Target: DUF5655 domain-containing protein, from Eubacteriales (possibly one domain of a longer protein): MEVKGAQIERTEDGAVNDLSVDLFFMKQPELLPLYLEIERAVRDRLGDFEVVVQKSQITWKGPGSFAALWLPRWKRPDGRIYVGLSFFLEFQVESPRIPYSTEPYPNRWTHHTSVADLGELDEELMGWLYLSKEFSGRRRRRKS
Binder, a nanobody, starting design: EVQLVESGGGLVQAGGSLRLSCVASGIIRPSNRMAWYRQPPGNERDWVATILGDITAYADSVKGRFTVSRDNAKNTLYLQMNSLEPEDTATYYCWDFRRNIWGQGTLVTVSS

Predicted complex (target, then binder):
């Protein structure tokens, strides 16, 4: 069965649930509850943002793209299931929780981490996401 | 409150077929977001199939042999399992991932 393009569907509780998010997790539905908890927690803390579902990731857009959520590409040492999380800063941060980062453009660092539960979405990670969201606004203004 | 009850498991010889049922208790509309998982003896629970509205997806190991379907009039989710192999031996669970409700499971044993 091919997965078709995104659609928006209302839930029984009256909330709008983007069908494209459900489709993104269709082959790993056990990750959907975790993703939704992460999305809600970040939205509660950092304010609203647009959710854009792509083939290989879900992109969160404030003023511009500030985070990407993706399906696991490797096993964690602790064996826990997780949602992959990437964020973008003007500088490189070093942390055991960031096994990989790249600089695709000068002074534009992509950092890759993972979230297995809401406890891992701590003040440190929220701080990085906040900075990523602020950085997205500076990039958006400079491109105009 | 809602409970999910699987049935239709049992002992079957390799090459045989079984149809599992998952029935939602109470008076609720069928969920559009259901999945089947299985747990082989001594192993982790593995994804088998997902149904999202009219869209279905299957694990590679069961594609072409298993079919998930829903009968809304009976509030029942089905898993038709054909060409069964010993590796399909497991406890099969249905999951309403919208409501995060698991069934208690039904055992399928495929003998060689």
């Amino acid at each position: 069965m091919e997965v078709k393009g995104a659609q928006i569907e209302r839930t029984e509780d009256g909330a709008v649930n983007d069908l494209s998010v459900d489709l993104f997790f269709m082959k790993q539905p056990e990750l959907l509850p975790l993703y939704l908890e992460i999305e809600r927690a970040v939205r509660d803390r950092l304010g609203d943002f647009e959710v854009v579902v792509q083939k290989s990731q879900i992109t969160w857009k404030g003023p511009g793209s500030f985070a990407a959520l993706w399906l696991p590409r490797w096993k964690r040492p602790d064996g826990r299931i997780y949602v992959g999380l990437s964020f973008f800063l003007e500088f490189q941060v070093e942390s055991p929780r960031i096994p990989y980062s790249t600089e695709p453009y000068p002074n534009r660092w992509t950092h890759h981490t993972s979230v297995a539960d809401l406890g891992e979405l701590d003040e440190e990670l929220m701080g990085w996401l906040y900075l990523s969201k602020e950085f997205s606004g500076r990039r958006r203004r400079r491109k105009s | 409150e809602v409970q999910l009850v699987e049935s239709g498991g049992g002992l079957v010889q390799a090459g045989g077929s079984l149809r599992l049922s998952c029935v939602a208790s109470g008076i609720i509309r069928p969920s559009n977001r259901m999945a089947w998982y299985r747990q082989p003896p001594g192993n982790e629970r593995d994804w088998v199939a997902t149904i999202l509205g009219d869209i279905t997806a299957y694990a590679d190991s069961v594609k072409g042999r298993f079919t998930v379907s829903r009968d809304n009039a009976k509030n029942t989710l089905y898993l038709q399992m054909n060409s069964l192999e010993p590796e399909d031996t497991a406890t099969y669970y249905c999951w309403d991932f919208r409501r995060n409700i698991w069934g208690q499971g039904t055992l399928v044993t495929v003998s060689s």

Structures and outcomes alike are computed: a structure prediction model's view of the interface, not a laboratory assay, decides how each variant is judged. Residues are numbered sequentially along each chain as shown.

What happens if the starting design takes N32Y/G53L? Binder N32, in CDR1, hydrogen-bonds to target E9. Binder G53, in CDR2, has no steady contact with the target. The variant swaps a small polar side chain for a large aromatic one, and adds a greasy side chain where there was none.

Result: the variant ranks lower than the starting design, which stays the running best. The model gives no reliable placement for Y32 or L53, so no new contacts can be read. Losing the polar partner for E9 may contribute, but the two mutations came together and neither can be blamed alone.

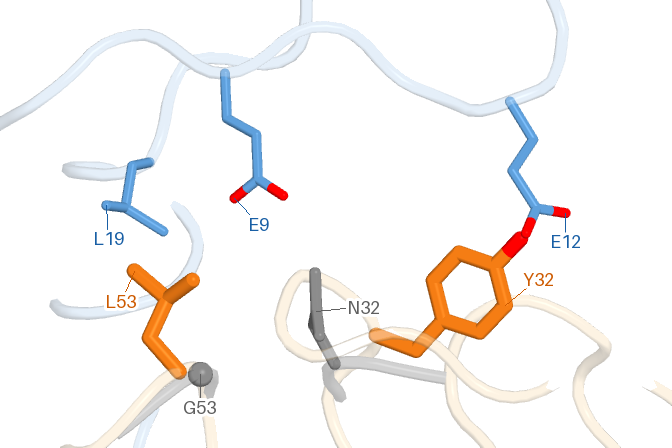
N32Y and G53L on the binder, laid onto the earlier design's pose, with the old side chains in gray, the new ones in orange and target residues E9, E12 and L19 in blue. Here and below, any dashes link polar atoms that lie close in one sampled model; a bond that most other predictions lack is treated as absent in the text.

What if G53L is paired with R33M instead? Binder R33, in CDR1, forms salt bridges with target E9 and D22 and also lies against D22. Methionine gives up that charge but keeps a long, flexible side chain. G53 is still without a steady contact.

Result: this variant outperforms the starting design in silico and becomes the running best, carrying R33M and G53L forward. M33 now rests against target D22, M26, P29 and L32, and L53 reaches L19, while binder F97 loses its contact with P29. A likely reason is that nonpolar side chains suit this largely greasy surface better than the charge did, though the pair cannot be split.

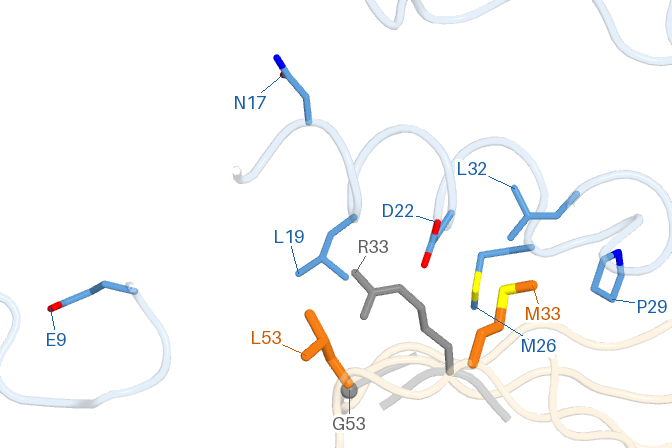
R33M and G53L on the binder, with target residues E9, N17, L19, D22, M26, P29 and L32.

Can the end of CDR2 be retuned with T56I/A57S? In the running best, binder T56 only grazes target M26, while A57 sits firmly against it. One mutation adds greasy bulk; the other adds a small polar group.

Result: the variant comes out behind in the prediction, and the running best is unchanged. I56 still only grazes M26, and S57 has just light contact with M26 and K27. Binder I55 also loses its hold on L23. Serine's polarity may suit the spot beside M26 less well than alanine, but the variant does not isolate it.

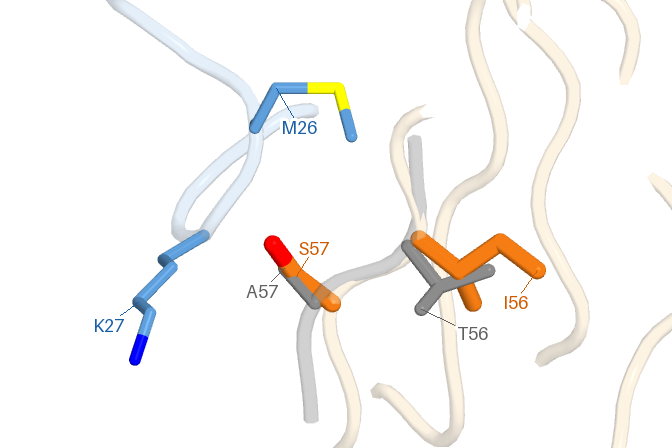
T56I and A57S on the binder, with target residues M26 and K27.

Does the interface tolerate S31T/L52S? Binder S31, in CDR1, touches target L19. Binder L52, in CDR2, is far more embedded, lying against L19, D22, L23 and M26.

Result: it ranks far lower, and the running best stays. T31 makes only slight contact with D22, and S52 merely brushes L19, D22 and M26. Serine is shorter and more polar than leucine, so it probably cannot fill the same greasy space; how much S31T adds to the loss is unknown.

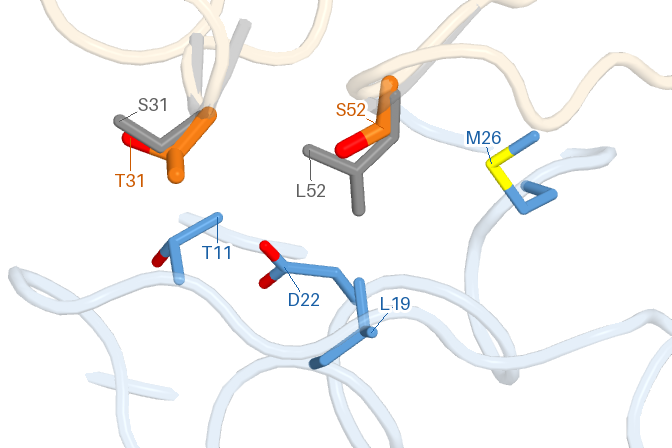
S31T and L52S on the binder, with the old binder laid onto the new pose and target residues T11, L19, D22 and M26.

What does a change of nonpolar shape do, in M33L/I55L? Binder M33 rests against target D22, M26, P29 and L32, and binder I55, in CDR2, against L23 and M26. Both mutations keep the side chains greasy.

Result: the variant comes out ahead in the prediction and becomes the running best, so L33 and L55 are carried forward. The mutated positions themselves touch less: L33 keeps D22 and P29, and L55 keeps L23. The gains lie in CDR3, where binder F97 picks up P29 and E30 and R98 picks up L36, although W95 lets go of P29. The slimmer L33 may let CDR3 settle closer, but the contacts do not prove it.

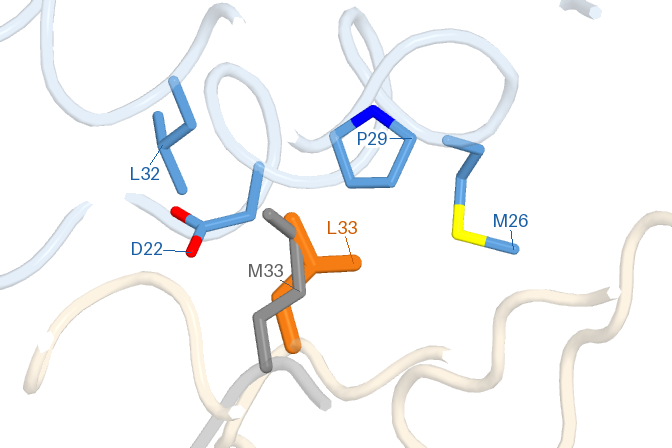
M33L on the binder, with target residues D22, M26, P29 and L32.

Are the binder's arginines replaceable, as in R29N/R98Y? Binder R29, in CDR1, lies only lightly against target E9. Binder R98, in CDR3, forms a salt bridge with D22 and rests on L36. Both mutations remove a positive charge.

Result: the variant is expected to reduce affinity strongly, and the running best is kept. N29 has no steady contact. Y98 hydrogen-bonds to D22 and lies against target R10, but the whole pose shifts, and L33 and F97 lose contacts with D22, P29 and E30. Losing the positive charge opposite D22 is a plausible cause, with R29N as a possible contributor.

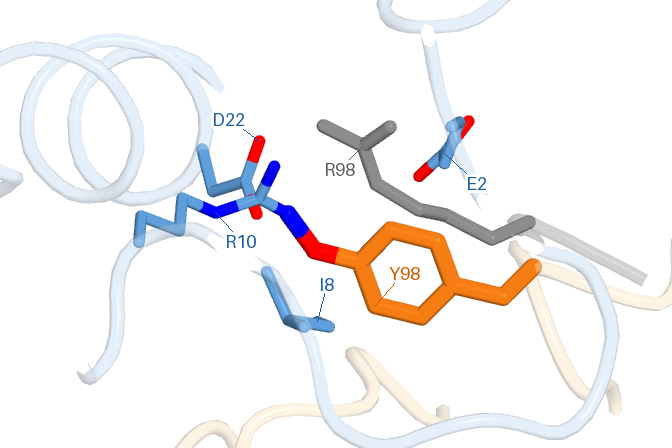
R98Y on the binder, with the old binder laid onto the new pose and target residues E2, I8, R10 and D22.

Can a larger residue at the base of CDR1 help, in A35Y/L53T? Binder A35 just reaches target P29, and binder L53 rests against L19. The variant adds a big aromatic ring at one position and trims a greasy side chain at the other.

Result: it underperforms in silico, and the running best stands. Y35 does gain contact with P29 and a hydrogen bond to its backbone, but T53 no longer reaches L19. The pose shifts: L33 and Y37 both lose P29, and Y37 also loses its hydrogen bond to the backbone of E30. The added bulk at 35 probably displaces neighbors that were already doing useful work.

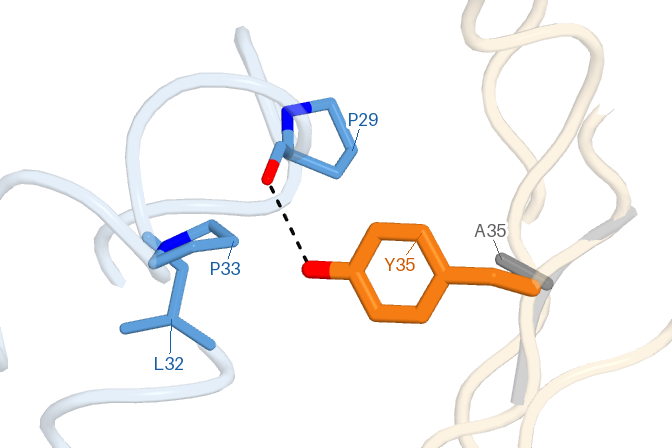
A35Y on the binder, with the old binder laid onto the new pose and target residues P29, L32 and P33.

Would more bulk in CDR2 and less charge in CDR3 work, as in L55W/R98M? Binder L55 rests against target L23. Binder R98 holds D22 through a salt bridge and also touches L36.

Result: this variant ranks far lower, leaving the running best in place. The model cannot place either new side chain with confidence, so the contacts do not explain the drop. Methionine cannot form the salt bridge with D22, which may be part of it; tryptophan's size may be another.

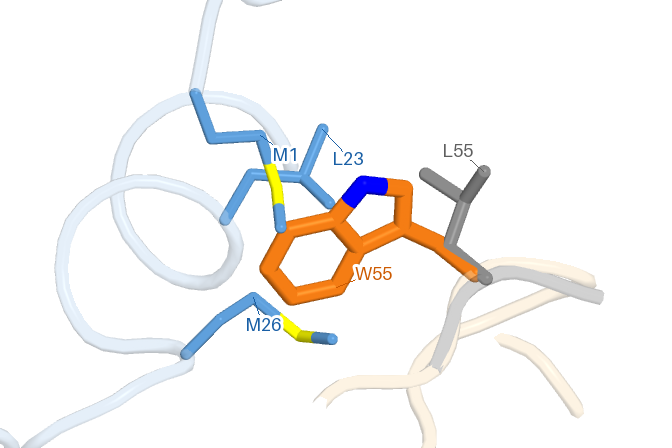
L55W on the binder, laid onto the earlier design's pose, with target residues M1, L23 and M26.

How much side chain does position 33 need, when L33A is joined by L53F? Binder L33 lies against target D22 and P29, and L53 against L19. One position shrinks while the other grows.

Result: the variant falls far behind in the prediction, and the running best is unchanged. F53 keeps L19, but A33 only skims D22 and loses P29. Elsewhere W95 gains P29 and P33 and A57 gains K27, while L52 loses D22 and F97 loses E30. Alanine is probably too small to fill the space leucine occupied, although L53F has not been tested apart from it.

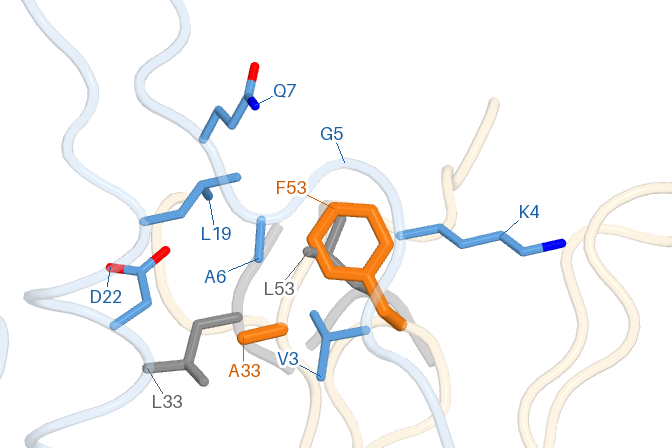
L33A and L53F on the binder, with target residues V3, K4, G5, A6, Q7, L19 and D22.

Does position 33 prefer an aromatic ring, in L33F/T50G? Binder L33 again starts from its contacts with target D22 and P29. Binder T50, in CDR2, lies against M26 and hydrogen-bonds to its backbone.

Result: affinity is expected to be much reduced, and the running best remains. Neither F33 nor G50 gets a dependable placement. Glycine has no side chain with which to keep T50's hydrogen bond, a likely cost, but the effect of F33 cannot be separated from it.

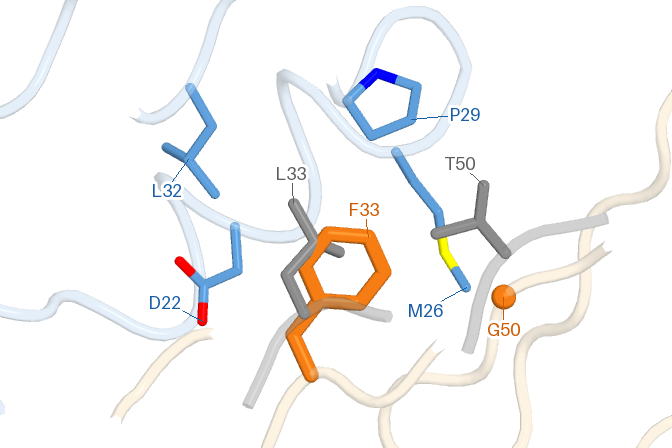
L33F and T50G on the binder, with target residues D22, M26, P29 and L32.

How exacting are the greasy contacts, when L33I is combined with F97Y? Binder L33 touches target D22 and P29. Binder F97, in CDR3, rests against P29, E30 and P33. Both mutations are modest: a branched relative of leucine, and a phenylalanine with a hydroxyl added.

Result: despite that, the variant ranks far below the running best, which is kept. I33 trades D22 and P29 for M26. Y97 touches L32 and P33 but loses P29 and E30, and R98 loses L36, while W95 gains E30. Tyrosine's added polarity may sit poorly on this greasy patch, though L33I may share the blame.

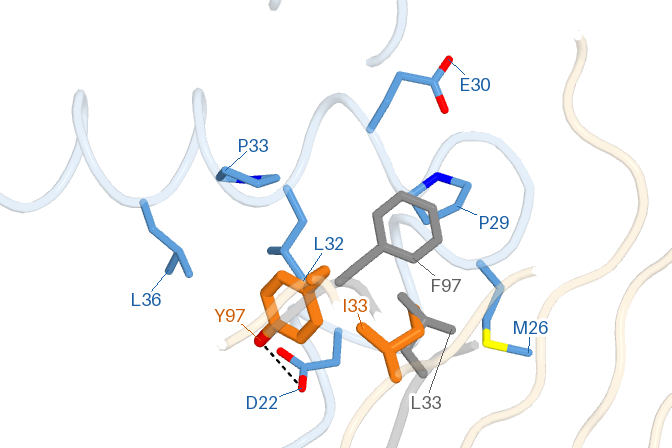
L33I and F97Y on the binder, with target residues D22, M26, P29, E30, L32, P33 and L36.

What if T50 becomes charged and F97 loses its ring, in T50R/F97M? Binder T50 holds the backbone of target M26 and lies against that residue. F97 covers P29, E30 and P33.

Result: the variant underperforms by a wide margin in silico, and the running best holds. No trustworthy pose emerges for R50 or M97. Arginine is much larger than threonine and charged, so it may not fit the same spot; methionine also lacks the flat aromatic face of phenylalanine.

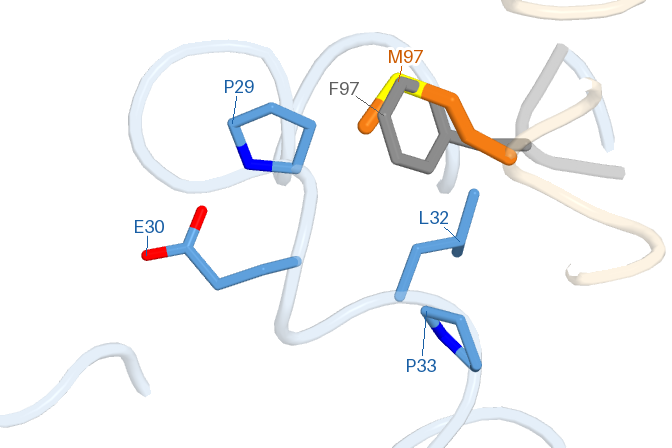
F97M on the binder, with target residues P29, E30, L32 and P33.

Can L52 be made polar if T56 is made larger, in L52N/T56Y? Binder L52 lies against target D22, L23 and M26. Binder T56 has only slight contact with M1 and M26.

Result: it comes out far behind in the prediction, and the running best is unchanged. The model places neither N52 nor Y56 reliably. Putting a polar side chain where leucine met L23 and M26 is a probable cost, with T56Y an untested partner.

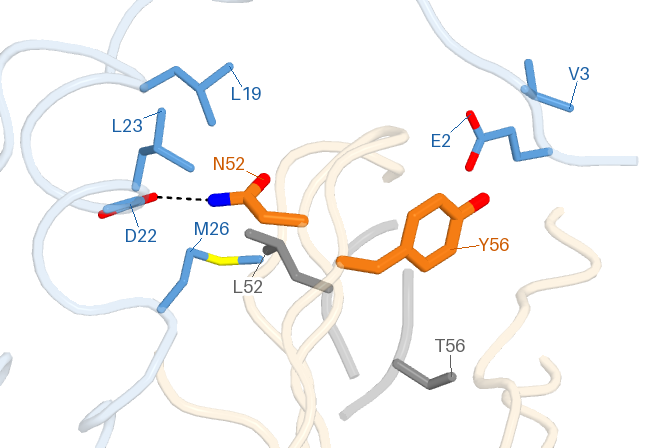
L52N and T56Y on the binder, with target residues E2, V3, L19, D22, L23 and M26.

Does N32Y behave differently in this background, alongside R99Y? Binder N32 now has no steady contact with the target, unlike in the starting design. Binder R99, in CDR3, only grazes target E12. Both positions become tyrosine.

Result: the variant ranks higher and becomes the running best, carrying Y32 and Y99 forward. Y32 rests against target V3, while Y99 has no steady contact. The pose shifts: W95 gains P29, E30 and P33, as L33 gives up D22 and P29 and F97 gives up P29. The aromatic contact with V3 may help, but the separate contribution of R99Y is unknown.

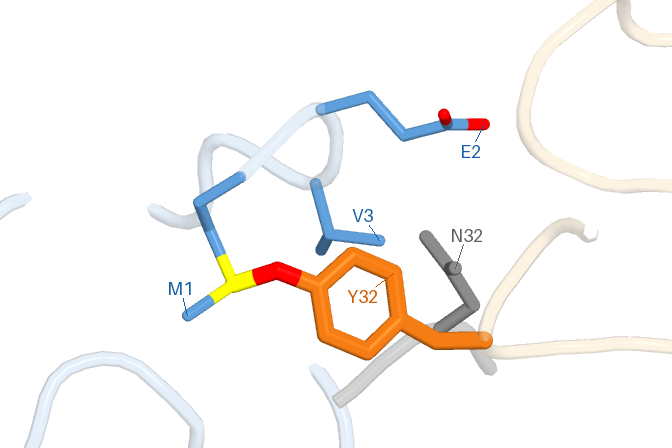
N32Y on the binder, with target residues M1, E2 and V3.

Is Y32 needed, or can CDR1 be loosened with P30S/Y32G? Binder P30 has no steady target contact. Y32 lies against target V3.

Result: the variant is expected to reduce affinity sharply, so the running best stays. Neither S30 nor G32 makes a steady contact, and the pose shifts again. Glycine removes the side chain that met V3, a likely part of the loss; swapping proline for serine may also matter.

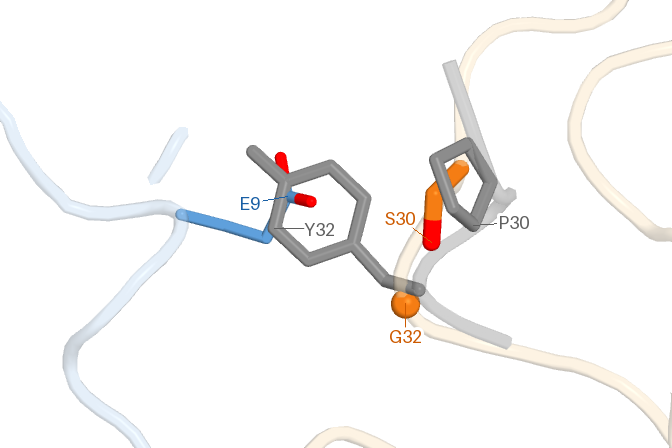
P30S and Y32G on the binder, with the old binder laid onto the new pose and target residue E9.

Can the center of CDR2 accept a negative charge and a larger ring, in T50E/L52Y? Binder T50 hydrogen-bonds to the backbone of target M26 and rests against it. L52 lies against D22, L23 and M26.

Result: the variant ranks far lower, and the running best is retained. Neither E50 nor Y52 is placed with confidence. Both new side chains are larger than the old, and the glutamate is charged, so they probably fit poorly in a closely packed region.

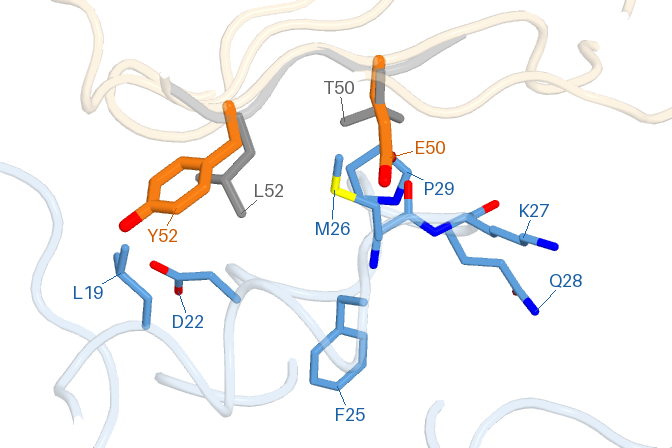
T50E and L52Y on the binder, laid onto the earlier design's pose, with target residues L19, D22, F25, M26, K27, Q28 and P29.

The overall best is therefore the starting design with N32Y/R33L/G53L/I55L/R99Y, and it ranks far higher than the start in the prediction.
Final design: EVQLVESGGGLVQAGGSLRLSCVASGIIRPSYLMAWYRQPPGNERDWVATILLDLTAYADSVKGRFTVSRDNAKNTLYLQMNSLEPEDTATYYCWDFRYNIWGQGTLVTVSS

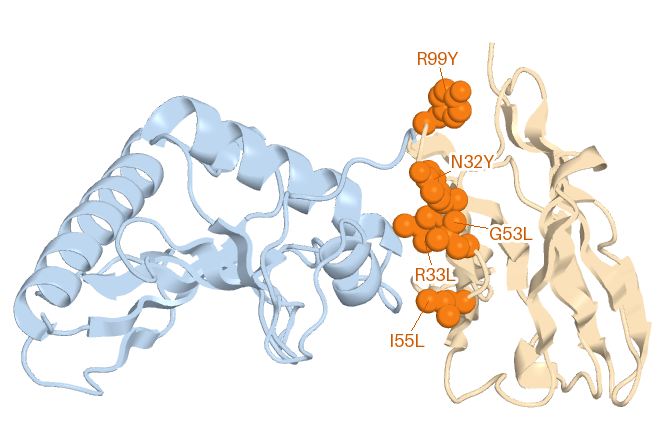
The whole final complex, with the target in pale blue, the binder in pale orange and the side chains that differ from the start as orange spheres.

What does this target want from a binder? The predictions favor a mostly greasy surface with a few well-placed polar links. In the final model, binder W95 and F97 cover the target's P29, L32, P33 and L36 region, helped by framework Y37 and W47. Keep position 97 as phenylalanine: tyrosine and methionine both came with large losses, though always beside another mutation.

In CDR2, keep L52 against D22, L23 and M26; serine, asparagine and tyrosine all accompanied large losses. Keep T50, small and able to hydrogen-bond to the backbone of M26; glycine, arginine and glutamate all fared far worse in paired tests. A57 also sits well against M26.

At position 33, methionine and then leucine accompanied gains, while alanine, phenylalanine and isoleucine came with large losses. A medium-sized, unbranched or leucine-like side chain looks safest, even though L33 loses its main contacts in the final pose. Leucine is also the favored choice at 53 and 55, with less certainty. Tyrosine at 32 depends on its surroundings: it accompanied a loss in the starting design and a gain later, where it met V3.

Avoid polar replacements at L52, oversized or charged ones at T50, and casual removal of R98's positive charge, which faced D22 before the final shift in pose. Because every variant paired two mutations, these are leads to test singly, not settled rules.